# Fitting a minibinder to a BsuPI domain

The binder covers a stretch of target surface made of strands, loops and a short helical turn, where aromatic side chains lie among acidic ones. The target is an intracellular proteinase inhibitor BsuPI domain-containing protein from Candidatus Uhrbacteria, possibly just one domain of it.

Target sequence: MHKTIGIAATLGMLVLMGAGCTTGNTVSADITVPPTVEEGADFPILVRVTNNYAEAKNLKSIKFDSDIFKGLYMNDSVPEEDDWNSAADGSYTSFYDQLVVSPGSSRDVTLNMNALWEGDYLGNMEICFEGVEPCLLETTSVRVTAAQ

The 73-residue binder has an opening loop, a strand and two helices.

Starting sequence: QETIRFRGPKTHKAAYRAYRFRRYLEFKDELLSELSGLSREEAEEYREEAFKIFFKRLFEELLELVEELEAAQ

Predicted starting complex, target first:
């Protein structure tokens, strides 16, 4: 008797039903970063956001948690950030006032960074669209090697 | 969680960013001198605690900078 198998299958179906409900109207983000950079080097983080809603959505913010940002520095953003904040915990957020993503379209944000410290920086980036909850969380890591 | 959200003309934004970058580099130089002679494990613990102290101090300095820039408007 394999009663446990039946229970696991039922739970699997419930999970699949929940996941299937979000494919039509959602936003997403894809983060591309070099896996390894040399200390002192400039490098890009590419954030590609996609709007699958039938209406335009504005990208509101991109946040680095402190686990990532403590070894990095942001030179600039393209498109340019309109506002930013720094938190006492060392996290950093870029804000965009009018970064429109058309229905069914993607848009790129390039974060031009500098690798300040040797180390492994693993944490979350949070990407928020106006009027869309919850924000997207993307685990990101950057390995910074000692300068030769 | 305490935060500073800066809004202002591009010249104030540039001043804020330049101040933050310079302080970060100064902190790195100071910290590297303090790490000399520590084991890897000791150095990592010291580095983590030093970052916490630095970010709290930097936050206080940035609050003062923002107030100064806003008062100059």
């Amino acid at each position: 008797m394999h009663k446990t198998i039946g229970i696991a299958a039922t739970l699997g179906m419930l999970v699949l039903m929940g996941a299937g409900c979000t494919t039509g109207n959602t936003v997403s983000a894809d983060i591309t970063v070099p896996p390894t950079v040399e200390e002192g080097a400039d490098f890009p983080i590419l954030v590609r956001v996609t709007n699958n809603y039938a209406e335009a959505k504005n990208l509101k913010s991109i946040k680095f948690d402190s686990d990532i940002f403590k070894g990095l520095y942001m030179n600039d953003s393209v498109p340019e950030e309109d506002d930013w904040n720094s938190a006492a915990d060392g996290s950093y957020t870029s804000f965009y006032d009018q970064l429109v993503v058309s229905p069914g379209s993607s848009r790129d944000v390039t974060l031009n960074m500098n690798a300040l410290w040797e180390g492994d920086y693993l944490g979350n980036m949070e990407i928020c669209f106006e009027g869309v909850e919850p924000c997207l969380l993307e685990t990101t890591s950057v390995r910074v090697t000692a300068a030769q | 969680q305490e935060t500073i959200r800066f809004r202002g003309p591009k010249t104030h934004k540039a001043a804020y960013r330049a101040y933050r970058f310079r302080r970060y580099l100064e902190f790195k130089d100071e910290l590297l001198s303090e790490l000399s002679g520590l084991s890897r494990e000791e150095a990592e613990e010291y580095r983590e605690e030093a970052f916490k102290i630095f970010f709290k101090r930097l936050f206080e300095e940035l609050l003062e900078l923002v107030e100064e820039l806003e008062a100059a408007q």

All structures and outcomes here come from a prediction model, and real binding may differ. Each design makes substitutions in the current lead, the best binder so far, and is compared with it.

## Tyr16Pro + Glu48Leu

Problem: What follows from one substitution in each helix?

Solution: The design ranks far lower, with no reliable pose. Binder Tyr16 had packed against target Trp84 and hydrogen-bonded to Ser86, while binder Glu48 paired with target Lys70. Proline may disrupt the helix and leucine cannot form a salt bridge, so either could be responsible.

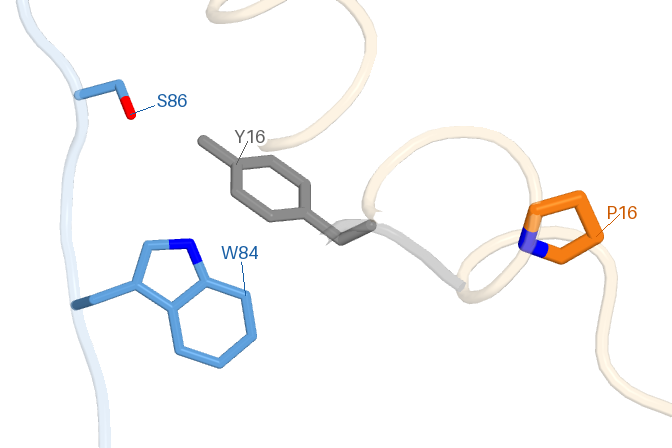
Tyr16Pro near target Trp84 and Ser86, with the old side chain gray, the new one orange and target residues blue. Here and below, any dashes link polar atoms that lie close in one sampled model; the text goes by what most predictions agree on, which may be fewer bonds.

## Phe6Tyr + Phe51Leu

Problem: How do replacements for phenylalanines in the strand and second helix fare?

Solution: They come out far behind, and the model cannot place the binder confidently. The original rings lay against target Trp84 (position 6) and Lys70 and Trp117 (position 51). An added hydroxyl or a lost ring might spoil these fits.

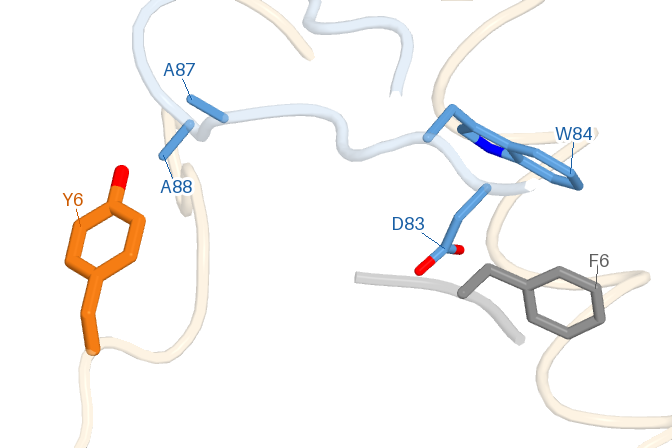
Phe6Tyr with target Asp83, Trp84, Ala87 and Ala88.

## His12Thr + Phe55Tyr

Problem: What happens with threonine in the first helix and tyrosine in the second?

Solution: This design ranks higher and becomes the lead. Position 12 has no lasting target contact before or after. Tyr55 keeps the packing on target Lys70 and Gly90 but loses Asp89. These contacts do not explain the gain.

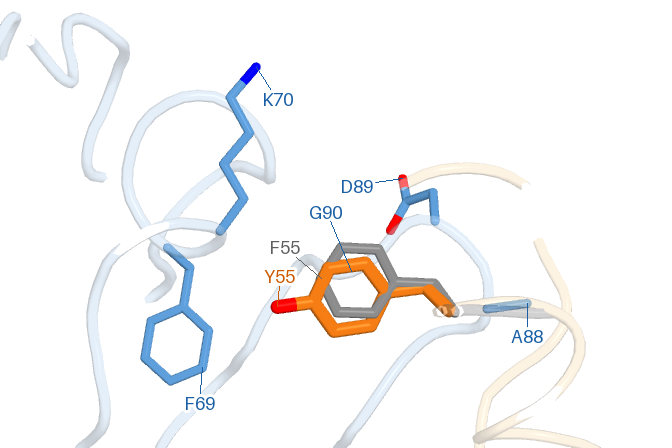
Phe55Tyr with target Lys70, Asp89 and Gly90.

## Thr3Ile + Tyr55Phe

Problem: What if the opening loop takes isoleucine while position 55 reverts?

Solution: The pair comes out ahead in the prediction and is kept, along with Thr12. Ile3 retains target Ala87 but leaves Asn85, and Phe55 packs as the tyrosine did. Binder Lys56 gains backbone bonding to target Ala88. Neither substitution can be credited alone, but the position 55 hydroxyl appears dispensable.

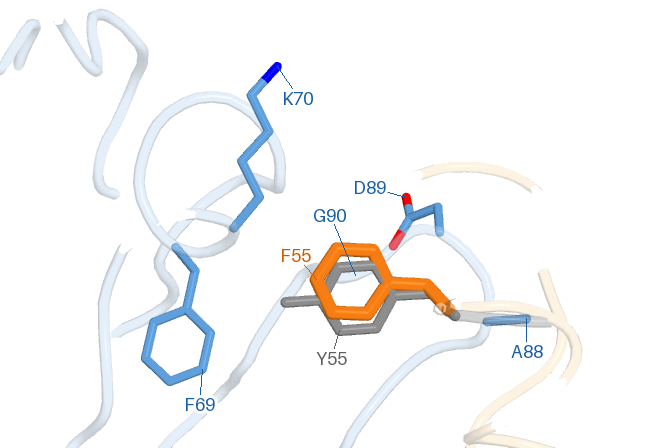
Tyr55Phe with target Lys70, Asp89 and Gly90.

## Ile4Pro + Arg5Glu

Problem: What do proline and a charge reversal do where loop meets strand?

Solution: The design ranks higher and takes the lead. Position 4 moves its backbone bonding from target Ser86 to Ala88. Position 5 gives up target Asp83 and Phe95, instead hydrogen-bonding to Asn85 and packing there and on Ala87. The segment seems to slide into a better alignment, perhaps steadied by proline's rigidity.

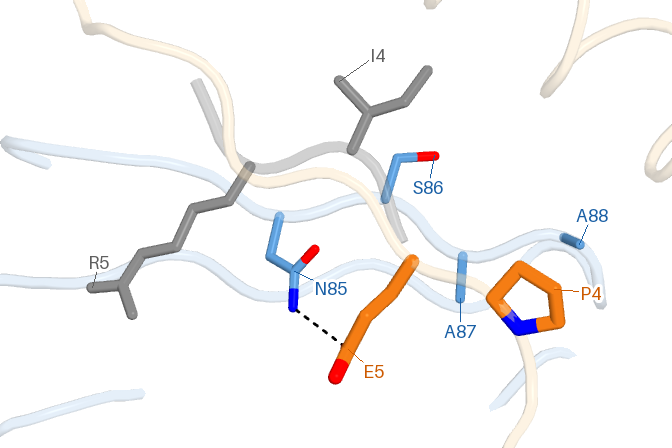
Ile4Pro + Arg5Glu beside target Asn85, Ser86, Ala87 and Ala88.

## Glu5Arg + Arg7Lys

Problem: How does the strand respond to these basic side chains?

Solution: It loses any dependable pose, and the design ranks far lower. Binder Glu5 had bonded to target Asn85, while Arg7 paired with Asp83 and packed on Phe95. Arginine served at position 5 earlier, so its new neighbors may matter, including a lysine that lacks arginine's flat, charged tip.

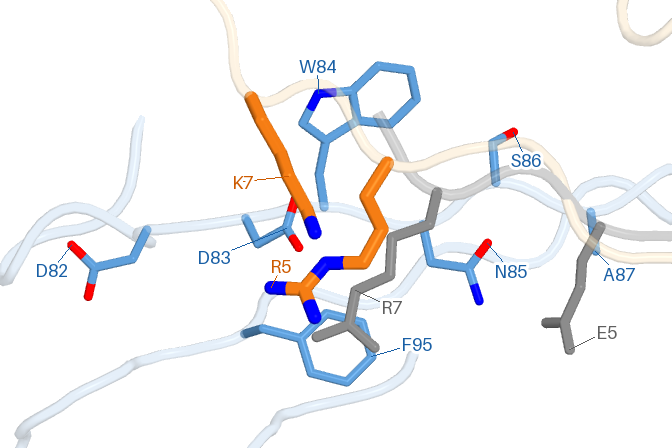
Glu5Arg + Arg7Lys near target Asp83, Asn85 and Phe95.

## Glu5Lys + Arg17Ser

Problem: What comes of lysine in the strand and serine in the first helix?

Solution: The design falls far behind. Lys5 still packs on target Asn85 and Ala87 but lacks the hydrogen bond. Ser17 keeps only target Tyr73, giving up arginine's salt bridge to Glu81 and bonds to Tyr92 and the Met74 backbone. Both losses plausibly contribute.

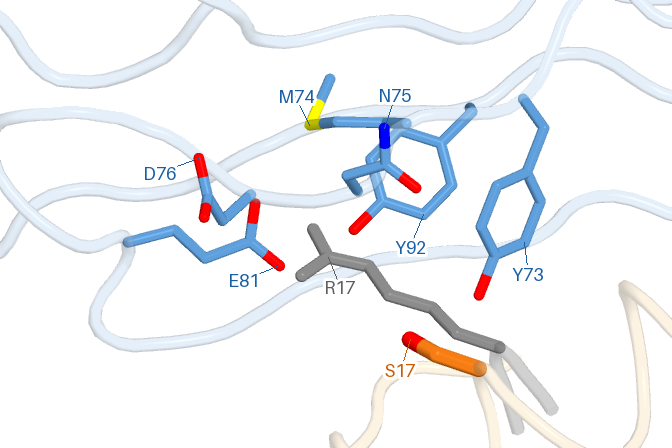
Arg17Ser with target Tyr73, Met74, Glu81 and Tyr92.

## Phe59Trp

Problem: How does a larger ring fare in the second helix?

Solution: It ranks lower. Binder Phe59 lay across target Ser86, Ala87 and Ala88, whereas tryptophan touches only Ala88. The bulkier ring probably sits less well on these small residues.

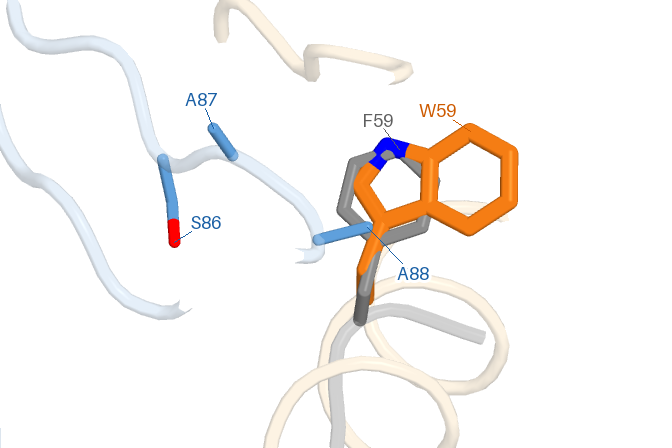
Phe59Trp beside target Ser86, Ala87 and Ala88.

## Pro4Tyr + Tyr24Phe

Problem: What if the loop gains a tyrosine and the first helix loses one?

Solution: The prediction puts this design behind. Tyr4 keeps backbone bonding to target Ala88 but loses proline's packing there. Phe24 stays on target Leu116 and Trp117 but, lacking a hydroxyl, no longer bonds to the Lys70 backbone. Either loss could matter.

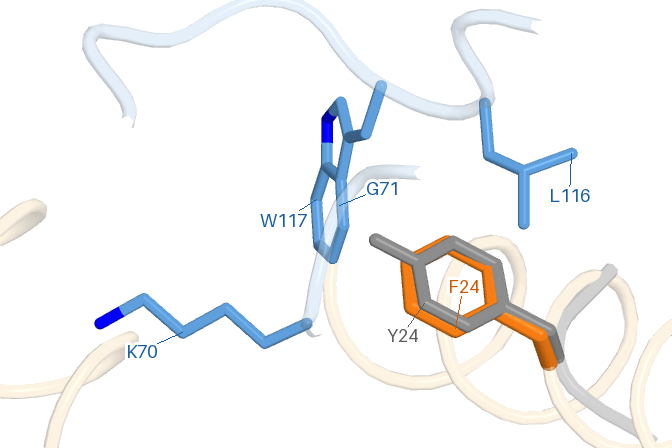
Tyr24Phe with target Lys70, Leu116 and Trp117.

## Arg7Tyr + Lys28Glu

Problem: What follows from replacing basic residues in the strand and first helix?

Solution: The result ranks far lower, with its placement uncertain. Binder Arg7 and Lys28 had formed salt bridges with target Asp83 and Glu39, respectively. Tyrosine offers no positive charge, and glutamate would likely repel Glu39.

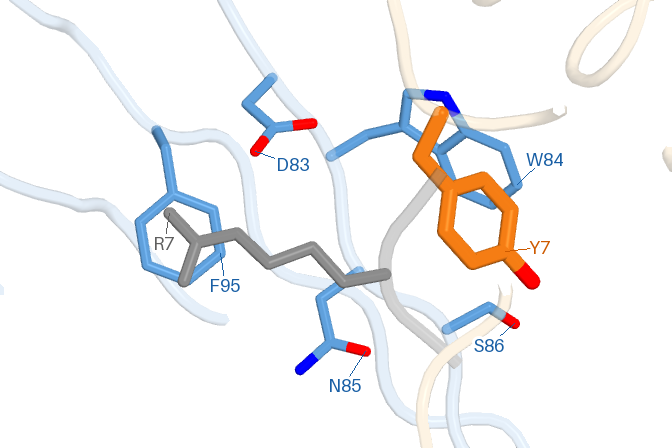
Arg7Tyr near target Asp83 and Phe95.

## Tyr16Thr + Leu32Arg

Problem: How do threonine and arginine fare together in the first helix?

Solution: They come out far behind. Thr16 retains target Trp84 but loses Ser86 and Tyr92. Arg32 stays against target Trp117 and adds salt bridges to Glu39 and Glu118. Those pairings may not repay the missing ring, though the arginine could carry its own cost.

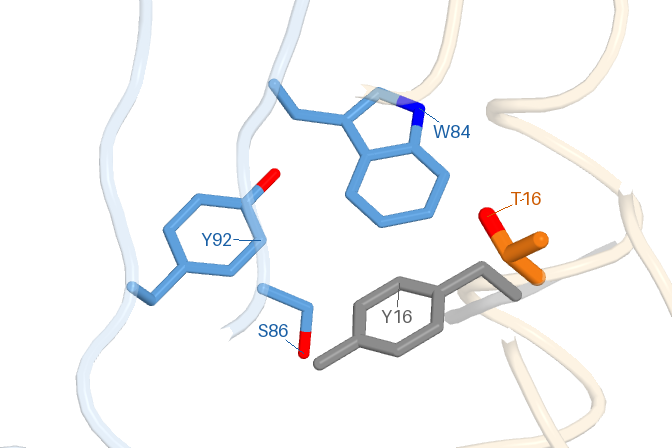
Tyr16Thr with target Trp84, Ser86 and Tyr92.

## Glu5Asp

Problem: What does shortening the strand's acidic side chain do?

Solution: The design ranks far lower. Asp5 still bonds to target Asn85 but no longer packs on Ala87, and binder Pro4 loses its packing on Ala88. With charge unchanged, glutamate's reach or its greater suitability for strands seems to matter.

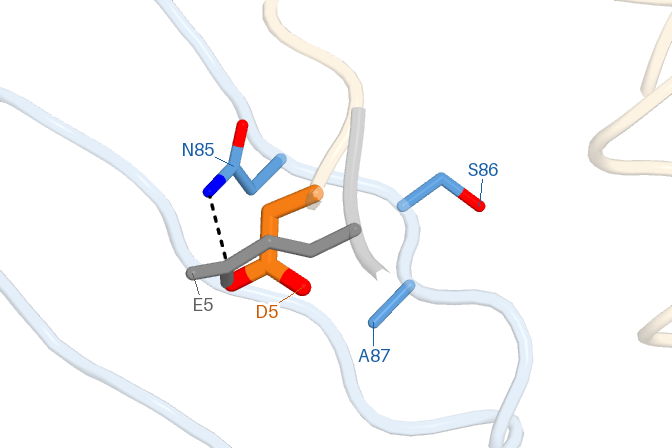
Glu5Asp beside target Asn85, Ser86 and Ala87.

## Ile3Arg + Phe55Asp

Problem: What happens when charges enter the opening loop and second helix?

Solution: The design drops far behind, and no trustworthy pose emerges. Binder Ile3 had packed on target Ala88 and Asp89, and Phe55 on Lys70, Asp89 and Gly90. Both substitutions remove nonpolar cover, and aspartate may also repel target Asp89.

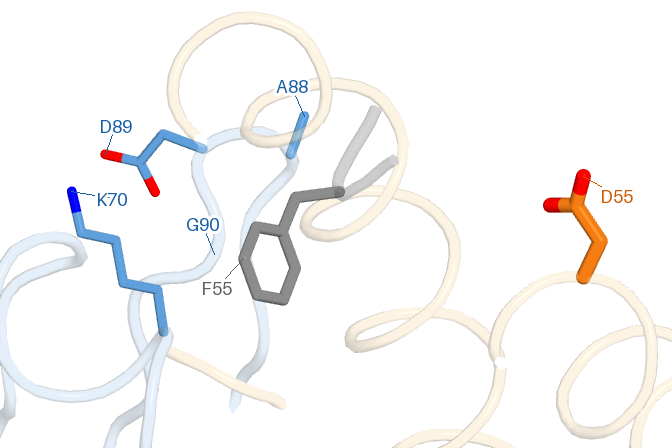
Phe55Asp near target Lys70, Asp89 and Gly90.

## Phe6Trp

Problem: How does the strand take a larger ring?

Solution: It ranks far lower. Trp6 preserves the packing on target Trp84 and backbone bonds to Asn85 and Ser86, although binder Ile3 and Lys13 lose contacts. That hardly explains so large a drop. Together with the earlier tyrosine design, it suggests little room beyond phenylalanine.

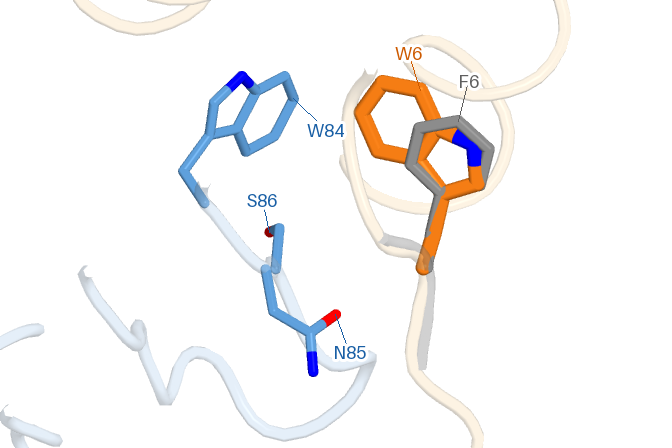
Phe6Trp with target Trp84, Asn85 and Ser86.

## Pro9Ser

Problem: What does serine do at the end of the strand?

Solution: It comes out ahead and becomes the lead. Position 9 keeps its backbone bond to target Trp84. Binder Phe6 gains packing on target Ser86, binder Val66 reaches target Trp84, and binder Lys10 switches its salt bridge from target Glu80 to Asp82. Some backbone bonding is lost nearby, but added flexibility may let the neighbors settle.

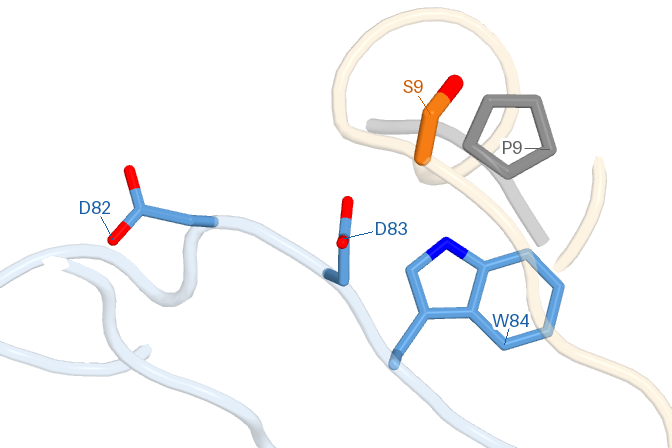
Pro9Ser beside target Asp82, Asp83 and Trp84.

## Tyr24Leu + Arg47Lys

Problem: What comes of a smaller side chain in each helix?

Solution: The design ranks far lower and cannot be docked with confidence. Both original residues packed on target Trp117. Tyr24 also bonded to the target's Lys70 backbone, and Arg47 to its Tyr121 and Glu118 backbone. Leucine lacks the hydroxyl, and lysine may not reproduce arginine's bonding.

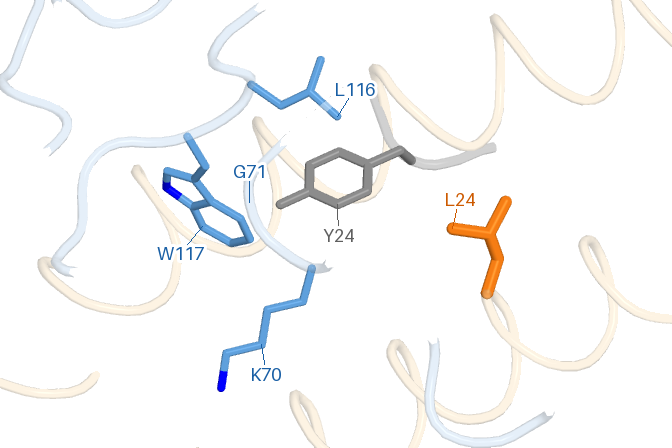
Tyr24Leu near target Lys70, Leu116 and Trp117.

## The resulting binder

The best design overall is the Pro9Ser lead, carrying Thr3Ile + Ile4Pro + Arg5Glu + Pro9Ser + His12Thr. It ranks far above the start, with a confidently predicted interface.

Final sequence: QEIPEFRGSKTTKAAYRAYRFRRYLEFKDELLSELSGLSREEAEEYREEAFKIFFKRLFEELLELVEELEAAQ

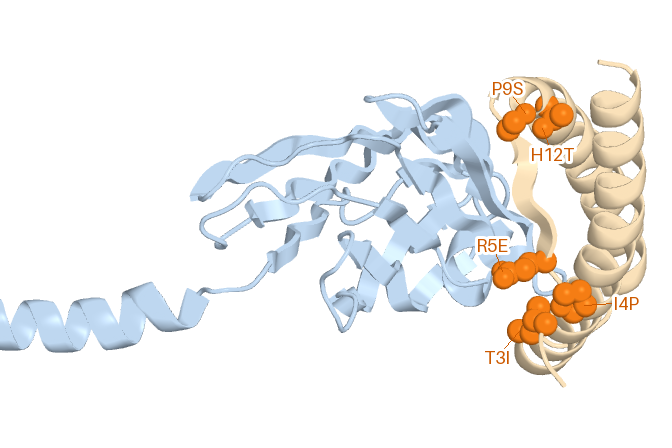
The final complex, with the target pale blue, the binder pale orange and side chains that differ from the start as orange spheres.

## What this target wants

Along target Trp84 to Ala88, the predictions favor backbone pairing with a binder segment carrying Ile3, Pro4, Glu5 and Phe6, with serine over proline at position 9. Aromatic binder residues Tyr16, Phe55 and Phe59 cover the same stretch and its surroundings.

Around target Trp117, they favor nonpolar packing from binder Phe27, Leu31, Leu32 and Phe51, with Tyr24 also bonding to the target's Lys70 backbone. Binder Arg7, Arg17 and Lys28 supply positive charge to target Asp83, Glu81 and Glu39, while binder Glu48 meets target Lys70 and binder Arg47 bonds to target Tyr121. Much of this rests on modelled contacts and paired substitutions, so individual contributions remain uncertain.

The clearest things to avoid, each tested alone, are tryptophan at binder positions 6 or 59 and aspartate at position 5. More tentatively, the predictions disfavor removing the rings at positions 16, 24, 51 and 55, or the positive charges that face the target's acidic residues.